Side-chain substitutions in an antibody Fv directed at archaeal RNA polymerase subunit F

The site on archaeal DNA-directed RNA polymerase subunit F poses a problem of mixed charge. Glutamates and lysines alternate along its helices, beside a loop with exposed backbone groups and a few nonpolar side chains, so a binder must accommodate both signs of charge while displacing water from a very polar surface.

Target sequence: MIHTKTPLTLVEVKEIVSKLEEKQELKAYLKKFTKLSKDKAEKLKEELAGLNNLKMKEEHVVKIIDFLPMDAEDLNKIFIDVSLTEEEINAIVEIVKKYGS

Starting antibody Fv: VH: EVQLVESGGGLVKPGGSLRLSCAASGFIFIRFGMHWVRQTPEKRLEWVATINYKGDETYFPDSVKGRFTISRDNAKNSLYLQMNSLRAEDTAVYYCARDRLPFYTSGYYEMAVWGQGTTVTVSS VL: DIVMTQTPLSLSVTPGQPASISCKSSQRLLDDDGDNLLNWYLQKPGQSPQLLIYYASSRRSGVPDRFSGSGSGTDFTLKISRVEAEDVGVYYCMQDLQGLPTFGGGTKVEIK

Backbone model:
């Protein structure tokens, strides 16, 4: 395994930790805070990529998956280094809503 | 529309070299890992090269390792396959293909989008 | 290399009838997360391959629900519940364990 500094979603961290037999307390913590299954997280990631939004970096995608922002206020907390237009916000929110409960 | 268009195929003698190109459009190229897959005259599919989205890791099967090089030019949205020391068994239609998901590094790539292919014939 | 064996080599189907294609791998395709790293592709006549199914059973967006994938470990099946004329072509399975993809030999599906 090559060690990387690429940001990981909580779902990805959960998958890595699930392989460790002695990390039961960490496994319980991650289960409590991960909102999406791996399959749904990947489908969300694929749909976000389909927007072709140049402002959306890898770290933004990770945070969208982890937090499932449902409105402009929550998205602006994720996109602190660049301004999204109303059209861009609506496109992201419309996708994310498919994955909310 | 996501599109991949290969070019550079042709007739080449054994031992020769050829460079294939793949022009990408309709998606943000720098975010996706890319592959080359070939289809032999017998219609078998064979993976021949992978490059990650950063361009810093490449992978090859033993059948082409040392003879083929994969590269990308993210400014031109282009993928390349340099083929050296070509053999008759390298005769195939060569497709470029894109991963399903952005930002994957190494490991479990999926070839979700394919170009139309370019034909390479290695013959005396 | 992981060897992928498809059966049958060809299949003639009456329109509207089901079809089933088998793919067997020389070793288990489960990753450490419990996902089967097996894809199904269709190559229609004169076209390039298109992804139908990933993770053995997940349909790609836009793929009709008459296509279903199943199986685990080394034995995998693609089913078409009602074959249509547009489903003709060659079906390939592919494994992607450890980033070293290998393909099955293909199954040609025809309408009789």

All structures and outcomes here are computed predictions rather than measurements, and real binding may differ. Numbering is sequential along each chain, and antibody residues are marked heavy or light.

In the starting design, heavy CDR3 lies against the target helix bearing Glu42, Lys45, Glu46 and Ala49. Heavy CDR1 follows the target loop from Asn52 to Met56, and aspartates in light CDR1 pair with target Lys38.

With glutamine in place of heavy Glu110, in CDR3, predicted affinity increases. The glutamate has no stable target contact, whereas the glutamine grazes target Glu42. Removing a negative charge near this acidic residue probably eases repulsion. This variant becomes the running best.

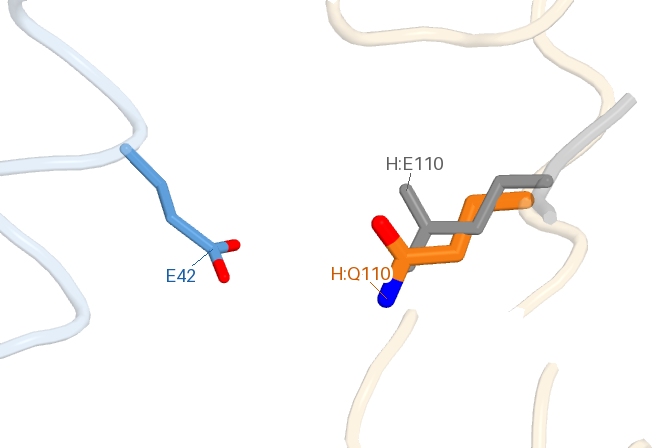
Glutamine (orange, new) in place of heavy Glu110 (gray, old), with target Glu42 (blue). In every panel, a dashed line is a polar contact in that particular model; the discussion ignores those that don't recur across predictions.

Asparagine in place of heavy Phe27, in CDR1, is predicted to diminish binding sharply. The phenylalanine only brushes target Asn52, yet the variant cannot be placed reliably on the target. So slight a contact does not explain the loss; the ring may instead support the shape of its own loop.

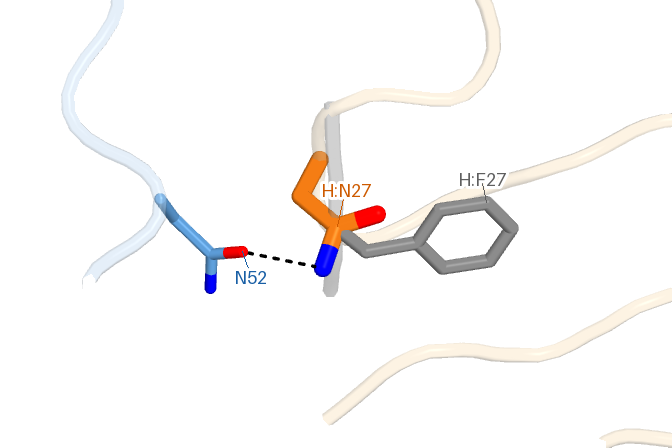
Asparagine in place of heavy Phe27, with target Asn52.

A variant combining glutamate in place of heavy Ile30, aspartate in place of heavy Ser106, tyrosine in place of light Arg60 and leucine in place of light Asp96 leaves predicted affinity about the same. None of the original residues engages the target consistently. The new aspartate forms a salt bridge with target Lys38 and the tyrosine skims target Glu46, but the set brings no net benefit and is dropped.

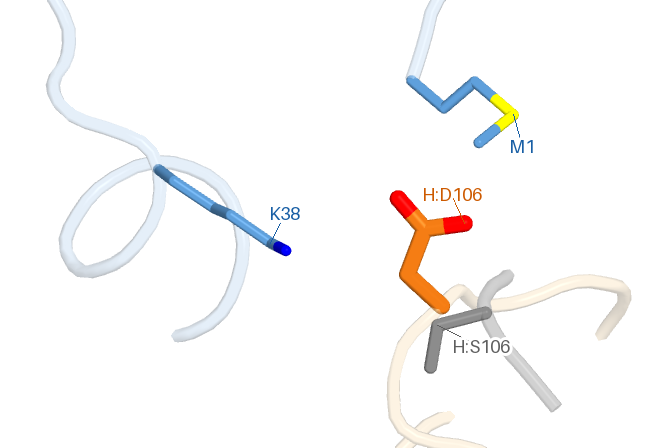
Aspartate in place of heavy Ser106, with target Met1 and Lys38.

Leucine in place of heavy Pro102 is predicted to be very harmful. This CDR3 proline rests against target Lys45 and Ala49, and its backbone hydrogen-bonds to that lysine. With leucine, no dependable binding arrangement emerges, perhaps because the loop loses the backbone restraint of the proline ring.

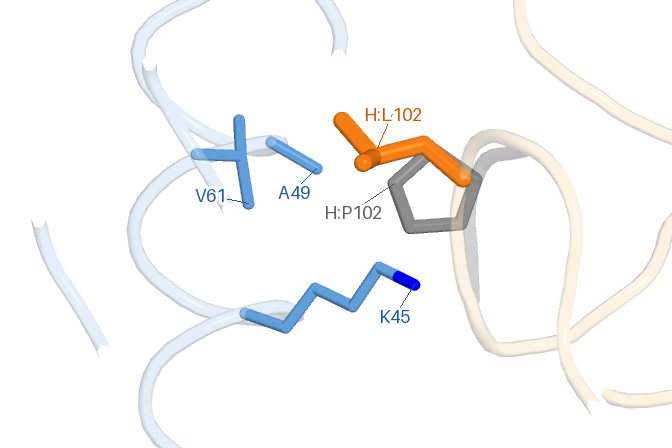
Leucine in place of heavy Pro102, with target Lys45, Ala49 and Val61.

With aspartate in place of heavy Gly26, lysine in place of heavy Leu101, glutamine in place of heavy Pro102 and arginine in place of light Ser58, predicted affinity decreases steeply. In the running best, the glycine backbone hydrogen-bonds to target Asn52, the leucine and proline sit against the target helix, and the serine just reaches target Asp39. The variant's placement is uncertain. Loss of the proline is a plausible cause, but no substitution is isolated.

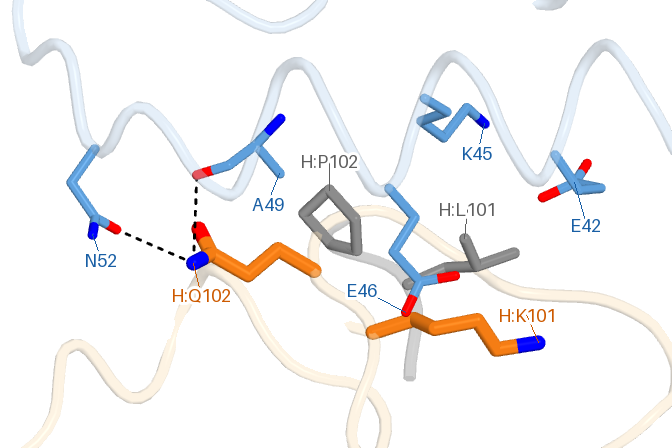
Glutamine in place of heavy Pro102 and lysine in place of heavy Leu101, with target Glu42, Lys45, Glu46, Ala49 and Asn52.

Tryptophan in place of heavy Pro102 is predicted to diminish binding. It retains the proline's contacts, adds a hydrogen bond to the backbone of target Lys45, and reaches target Leu48, Met56 and Val61, while heavy Leu101 loses contact with target Glu46. The wider nonpolar contact may only partly repay the loss of the proline's shape.

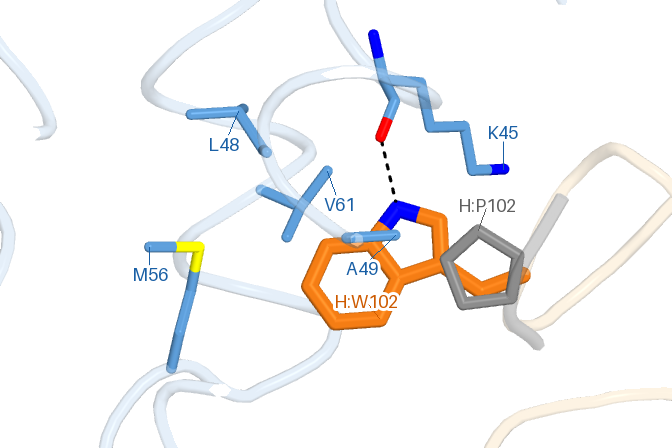
Tryptophan in place of heavy Pro102, with target Lys45, Leu48, Ala49, Met56 and Val61.

Valine in place of heavy Leu101 is predicted to boost binding. The leucine lies against target Glu42 and Glu46, the valine against target Glu42 and Lys45. Heavy Tyr104 gains a hydrogen bond to target Glu42 and heavy Tyr53 settles against target Glu58, although hydrogen bonds from heavy Arg31 to target Leu54 and from heavy Pro102 to target Lys45 disappear. The shorter side chain may seat CDR3 more comfortably on the helix, and it is carried forward.

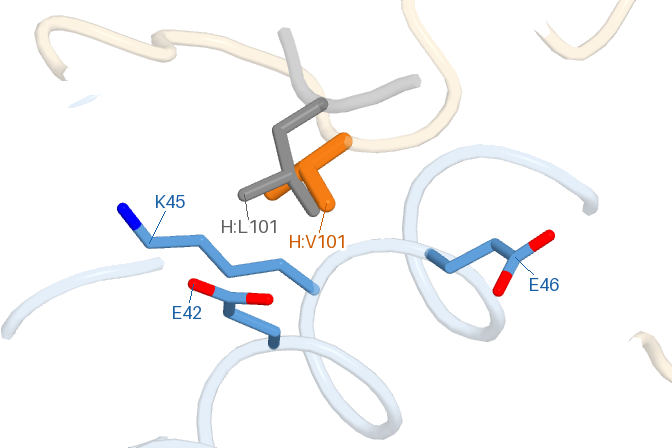
Valine in place of heavy Leu101, with target Glu42, Lys45 and Glu46.

Together, valine in place of heavy Ile28, glutamate in place of heavy Ile30, glycine in place of heavy Ser106 and serine in place of light Asp96 are predicted to be helpful. The valine keeps the isoleucine's contacts with target Asn52 and Leu54, and the other positions make no lasting contact before or after. Heavy Phe32 now meets target Ala49, while heavy Tyr104 leaves target Glu42. These shifts neither clearly explain the gain nor single out a substitution, and the whole set enters the running best.

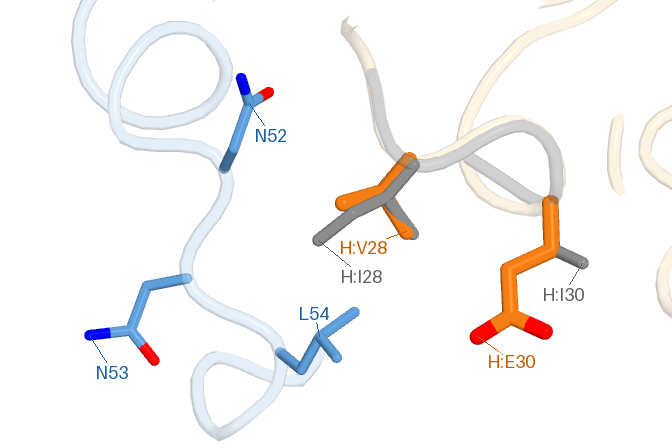
Valine in place of heavy Ile28 and glutamate in place of heavy Ile30, with target Asn52, Asn53 and Leu54.

With serine in place of heavy Pro102, predicted affinity decreases greatly. The serine backbone hydrogen-bonds to target Lys45, but the proline's close fit against target Lys45 and Ala49 is gone. Since small and large replacements both fare poorly, the position appears to depend on a compact, rigid ring.

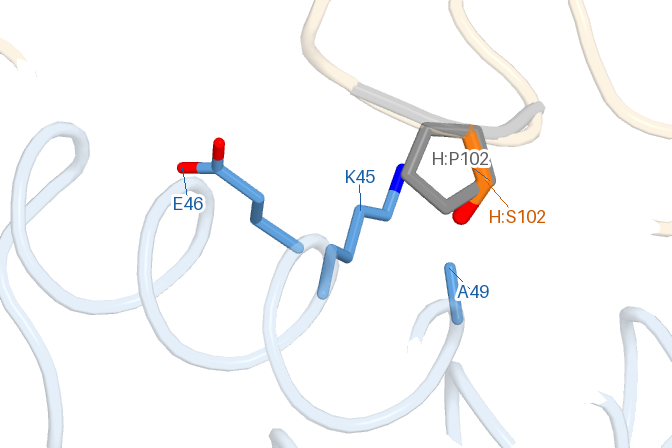
Serine in place of heavy Pro102, with target Lys45, Glu46 and Ala49.

Threonine in place of heavy Arg31, in CDR1, is predicted to be harmful. The arginine hydrogen-bonds to the backbone of target Asn53 and Met56, whereas the threonine makes no persistent contact. It is probably too short to reach that loop.

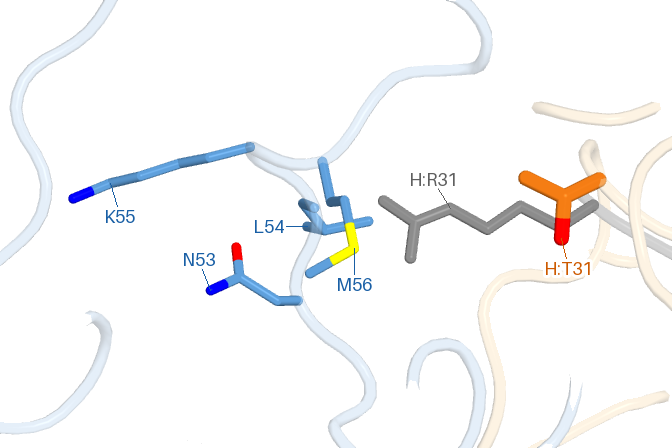
Threonine in place of heavy Arg31, with target Asn53, Leu54, Lys55 and Met56.

Glutamine in place of heavy Asp56, in CDR2, is predicted to be harmless but offers no gain. A marginal contact with target Thr4 disappears, suggesting that neither it nor the charge matters much at this edge of the interface. The running best keeps its aspartate.

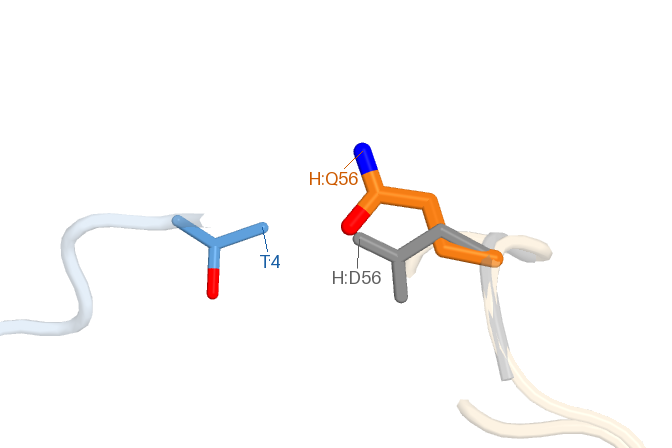
Glutamine in place of heavy Asp56, with target Thr4.

With glutamate in place of light Tyr54, a framework residue, predicted affinity decreases. The tyrosine lightly touches target Asp39 and Lys43. The glutamate forms a salt bridge with that lysine but also sits near target Asp39 and Glu46. Heavy Arg100 gains a salt bridge to target Asp39 while approaching the like charge of target Lys43, and heavy Phe32, Tyr53 and Lys54 lose contacts. Repulsion and these losses plausibly outweigh the new ion pairs.

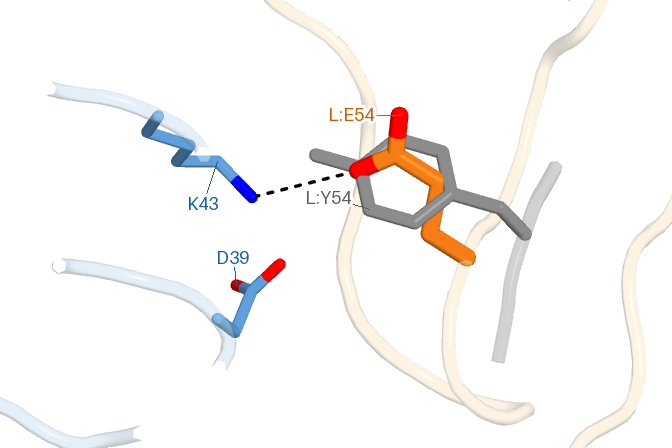
Glutamate in place of light Tyr54, with target Asp39 and Lys43.

A variant carrying valine in place of heavy Lys54, glutamine in place of heavy Asp56, arginine in place of heavy Phe103 and glutamine in place of light Asp32 is predicted to diminish binding severely. Beforehand, the lysine hydrogen-bonds to target Thr6, the phenylalanine lies against target Glu58 and Val61, and light Asp32 meets target Lys19. Afterwards, the modelled complex is too uncertain to interpret. The heavy Asp56 substitution is neutral alone, so suspicion falls on the others without separating them.

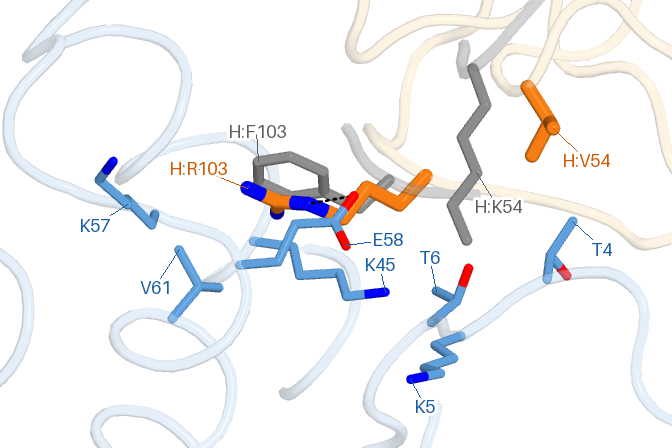
Arginine in place of heavy Phe103 and valine in place of heavy Lys54, with target residues including Thr6, Glu58 and Val61.

Asparagine in place of light Tyr55, in CDR2, is predicted to be harmful. The tyrosine leans on target Lys38 and Glu42 and hydrogen-bonds to the latter, while the shorter asparagine holds no contact. Target Glu42 also exchanges a hydrogen bond with heavy Gln110 for one with heavy Tyr108. A polar group apparently cannot serve here without the ring's reach and surface.

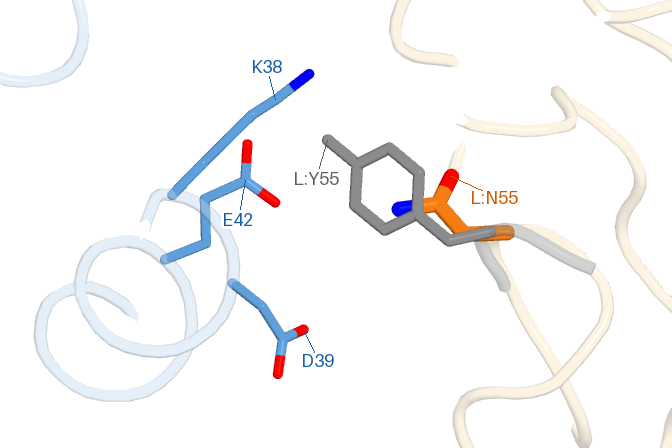
Asparagine in place of light Tyr55, with target Lys38, Asp39 and Glu42.

With asparagine in place of heavy Val101, predicted affinity decreases. The asparagine adds a hydrogen bond to target Glu42 but gives up the valine's contact with target Lys45. Other contacts shift, with gains at heavy Arg31 and Phe103 and losses at heavy Tyr53, heavy Lys54 and light Asp32. Taken with the leucine comparison, this suggests that a small nonpolar group best suits the hydrocarbon stems of these charged target residues.

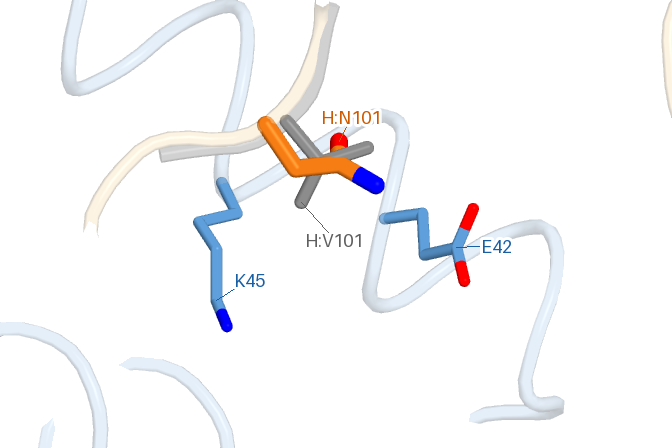
Asparagine in place of heavy Val101, with target Glu42 and Lys45.

Glycine in place of heavy Phe103, in CDR3, is predicted to diminish binding greatly. The ring covers target Glu58 and Val61, whereas glycine only grazes target Lys45 and Glu58. Heavy Tyr104 finds target Leu8 and Glu12, but heavy Arg31 and Phe32 lose contacts. The phenylalanine probably anchors the loop and helps position the neighboring CDR1.

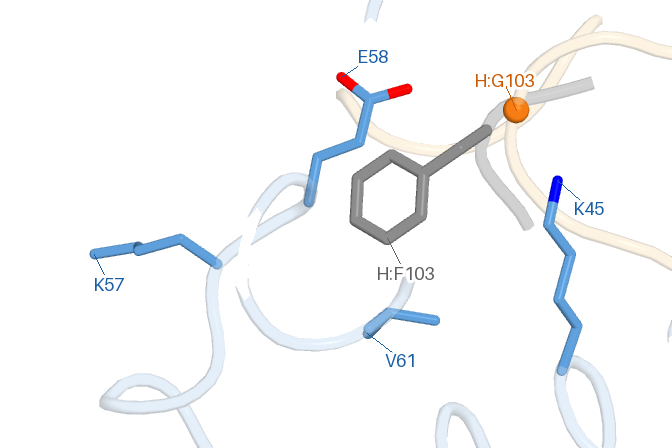
Glycine in place of heavy Phe103, with target Lys45, Lys57, Glu58 and Val61.

Isoleucine in place of heavy Val28, restoring the starting residue, leaves predicted affinity essentially unchanged. Both side chains rest against target Asn52 and Leu54. The gain that accompanies the valine's introduction therefore probably comes from one or more of its companion substitutions. The valine stays.

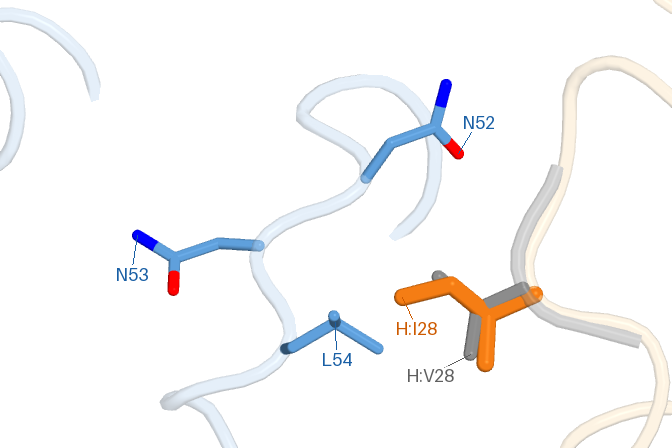
Isoleucine in place of heavy Val28, with target Asn52, Asn53 and Leu54.

The best design overall carries heavy Val28, Glu30, Val101, Gly106 and Gln110, together with light Ser96. Its predicted affinity is far higher than that of the starting design, and its interface is modelled with confidence.

Final design: VH: EVQLVESGGGLVKPGGSLRLSCAASGFVFERFGMHWVRQTPEKRLEWVATINYKGDETYFPDSVKGRFTISRDNAKNSLYLQMNSLRAEDTAVYYCARDRVPFYTGGYYQMAVWGQGTTVTVSS VL: DIVMTQTPLSLSVTPGQPASISCKSSQRLLDDDGDNLLNWYLQKPGQSPQLLIYYASSRRSGVPDRFSGSGSGTDFTLKISRVEAEDVGVYYCMQSLQGLPTFGGGTKVEIK

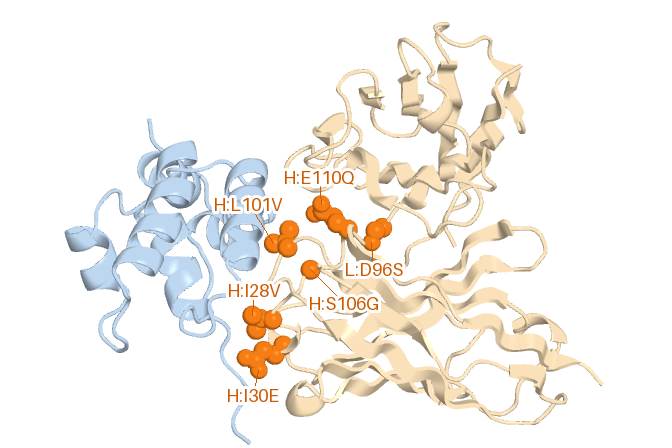
The whole final complex, with the target pale blue, the binder pale orange and side chains that differ from the start as orange spheres.

Against this target, the predictions favor a closely fitting nonpolar stretch in heavy CDR3: a small branched side chain at 101, proline at 102 against target Lys45 and Ala49, and phenylalanine at 103 against target Glu58 and Val61. Polar contacts surround it. Heavy Arg100 pairs with target Glu42 and Glu46, and light Asp31, Asp33 and Asp35 pair with target Lys38, although no variant tests these pairs. Near target Glu42, tyrosine at light 55 and a neutral amide at heavy 110 are preferred. Heavy CDR1 does best with phenylalanine at 27, valine or isoleucine at 28, and the long hydrogen-bond donor arginine at 31 to reach the target loop's backbone.

The predictions disfavor replacing the proline, stripping out these aromatic rings, and placing acidic groups near target Asp39, Glu42 or Glu46. On this surface, an added hydrogen bond, salt bridge or bulky contact is not expected to help if it costs the existing fit or brings like charges together.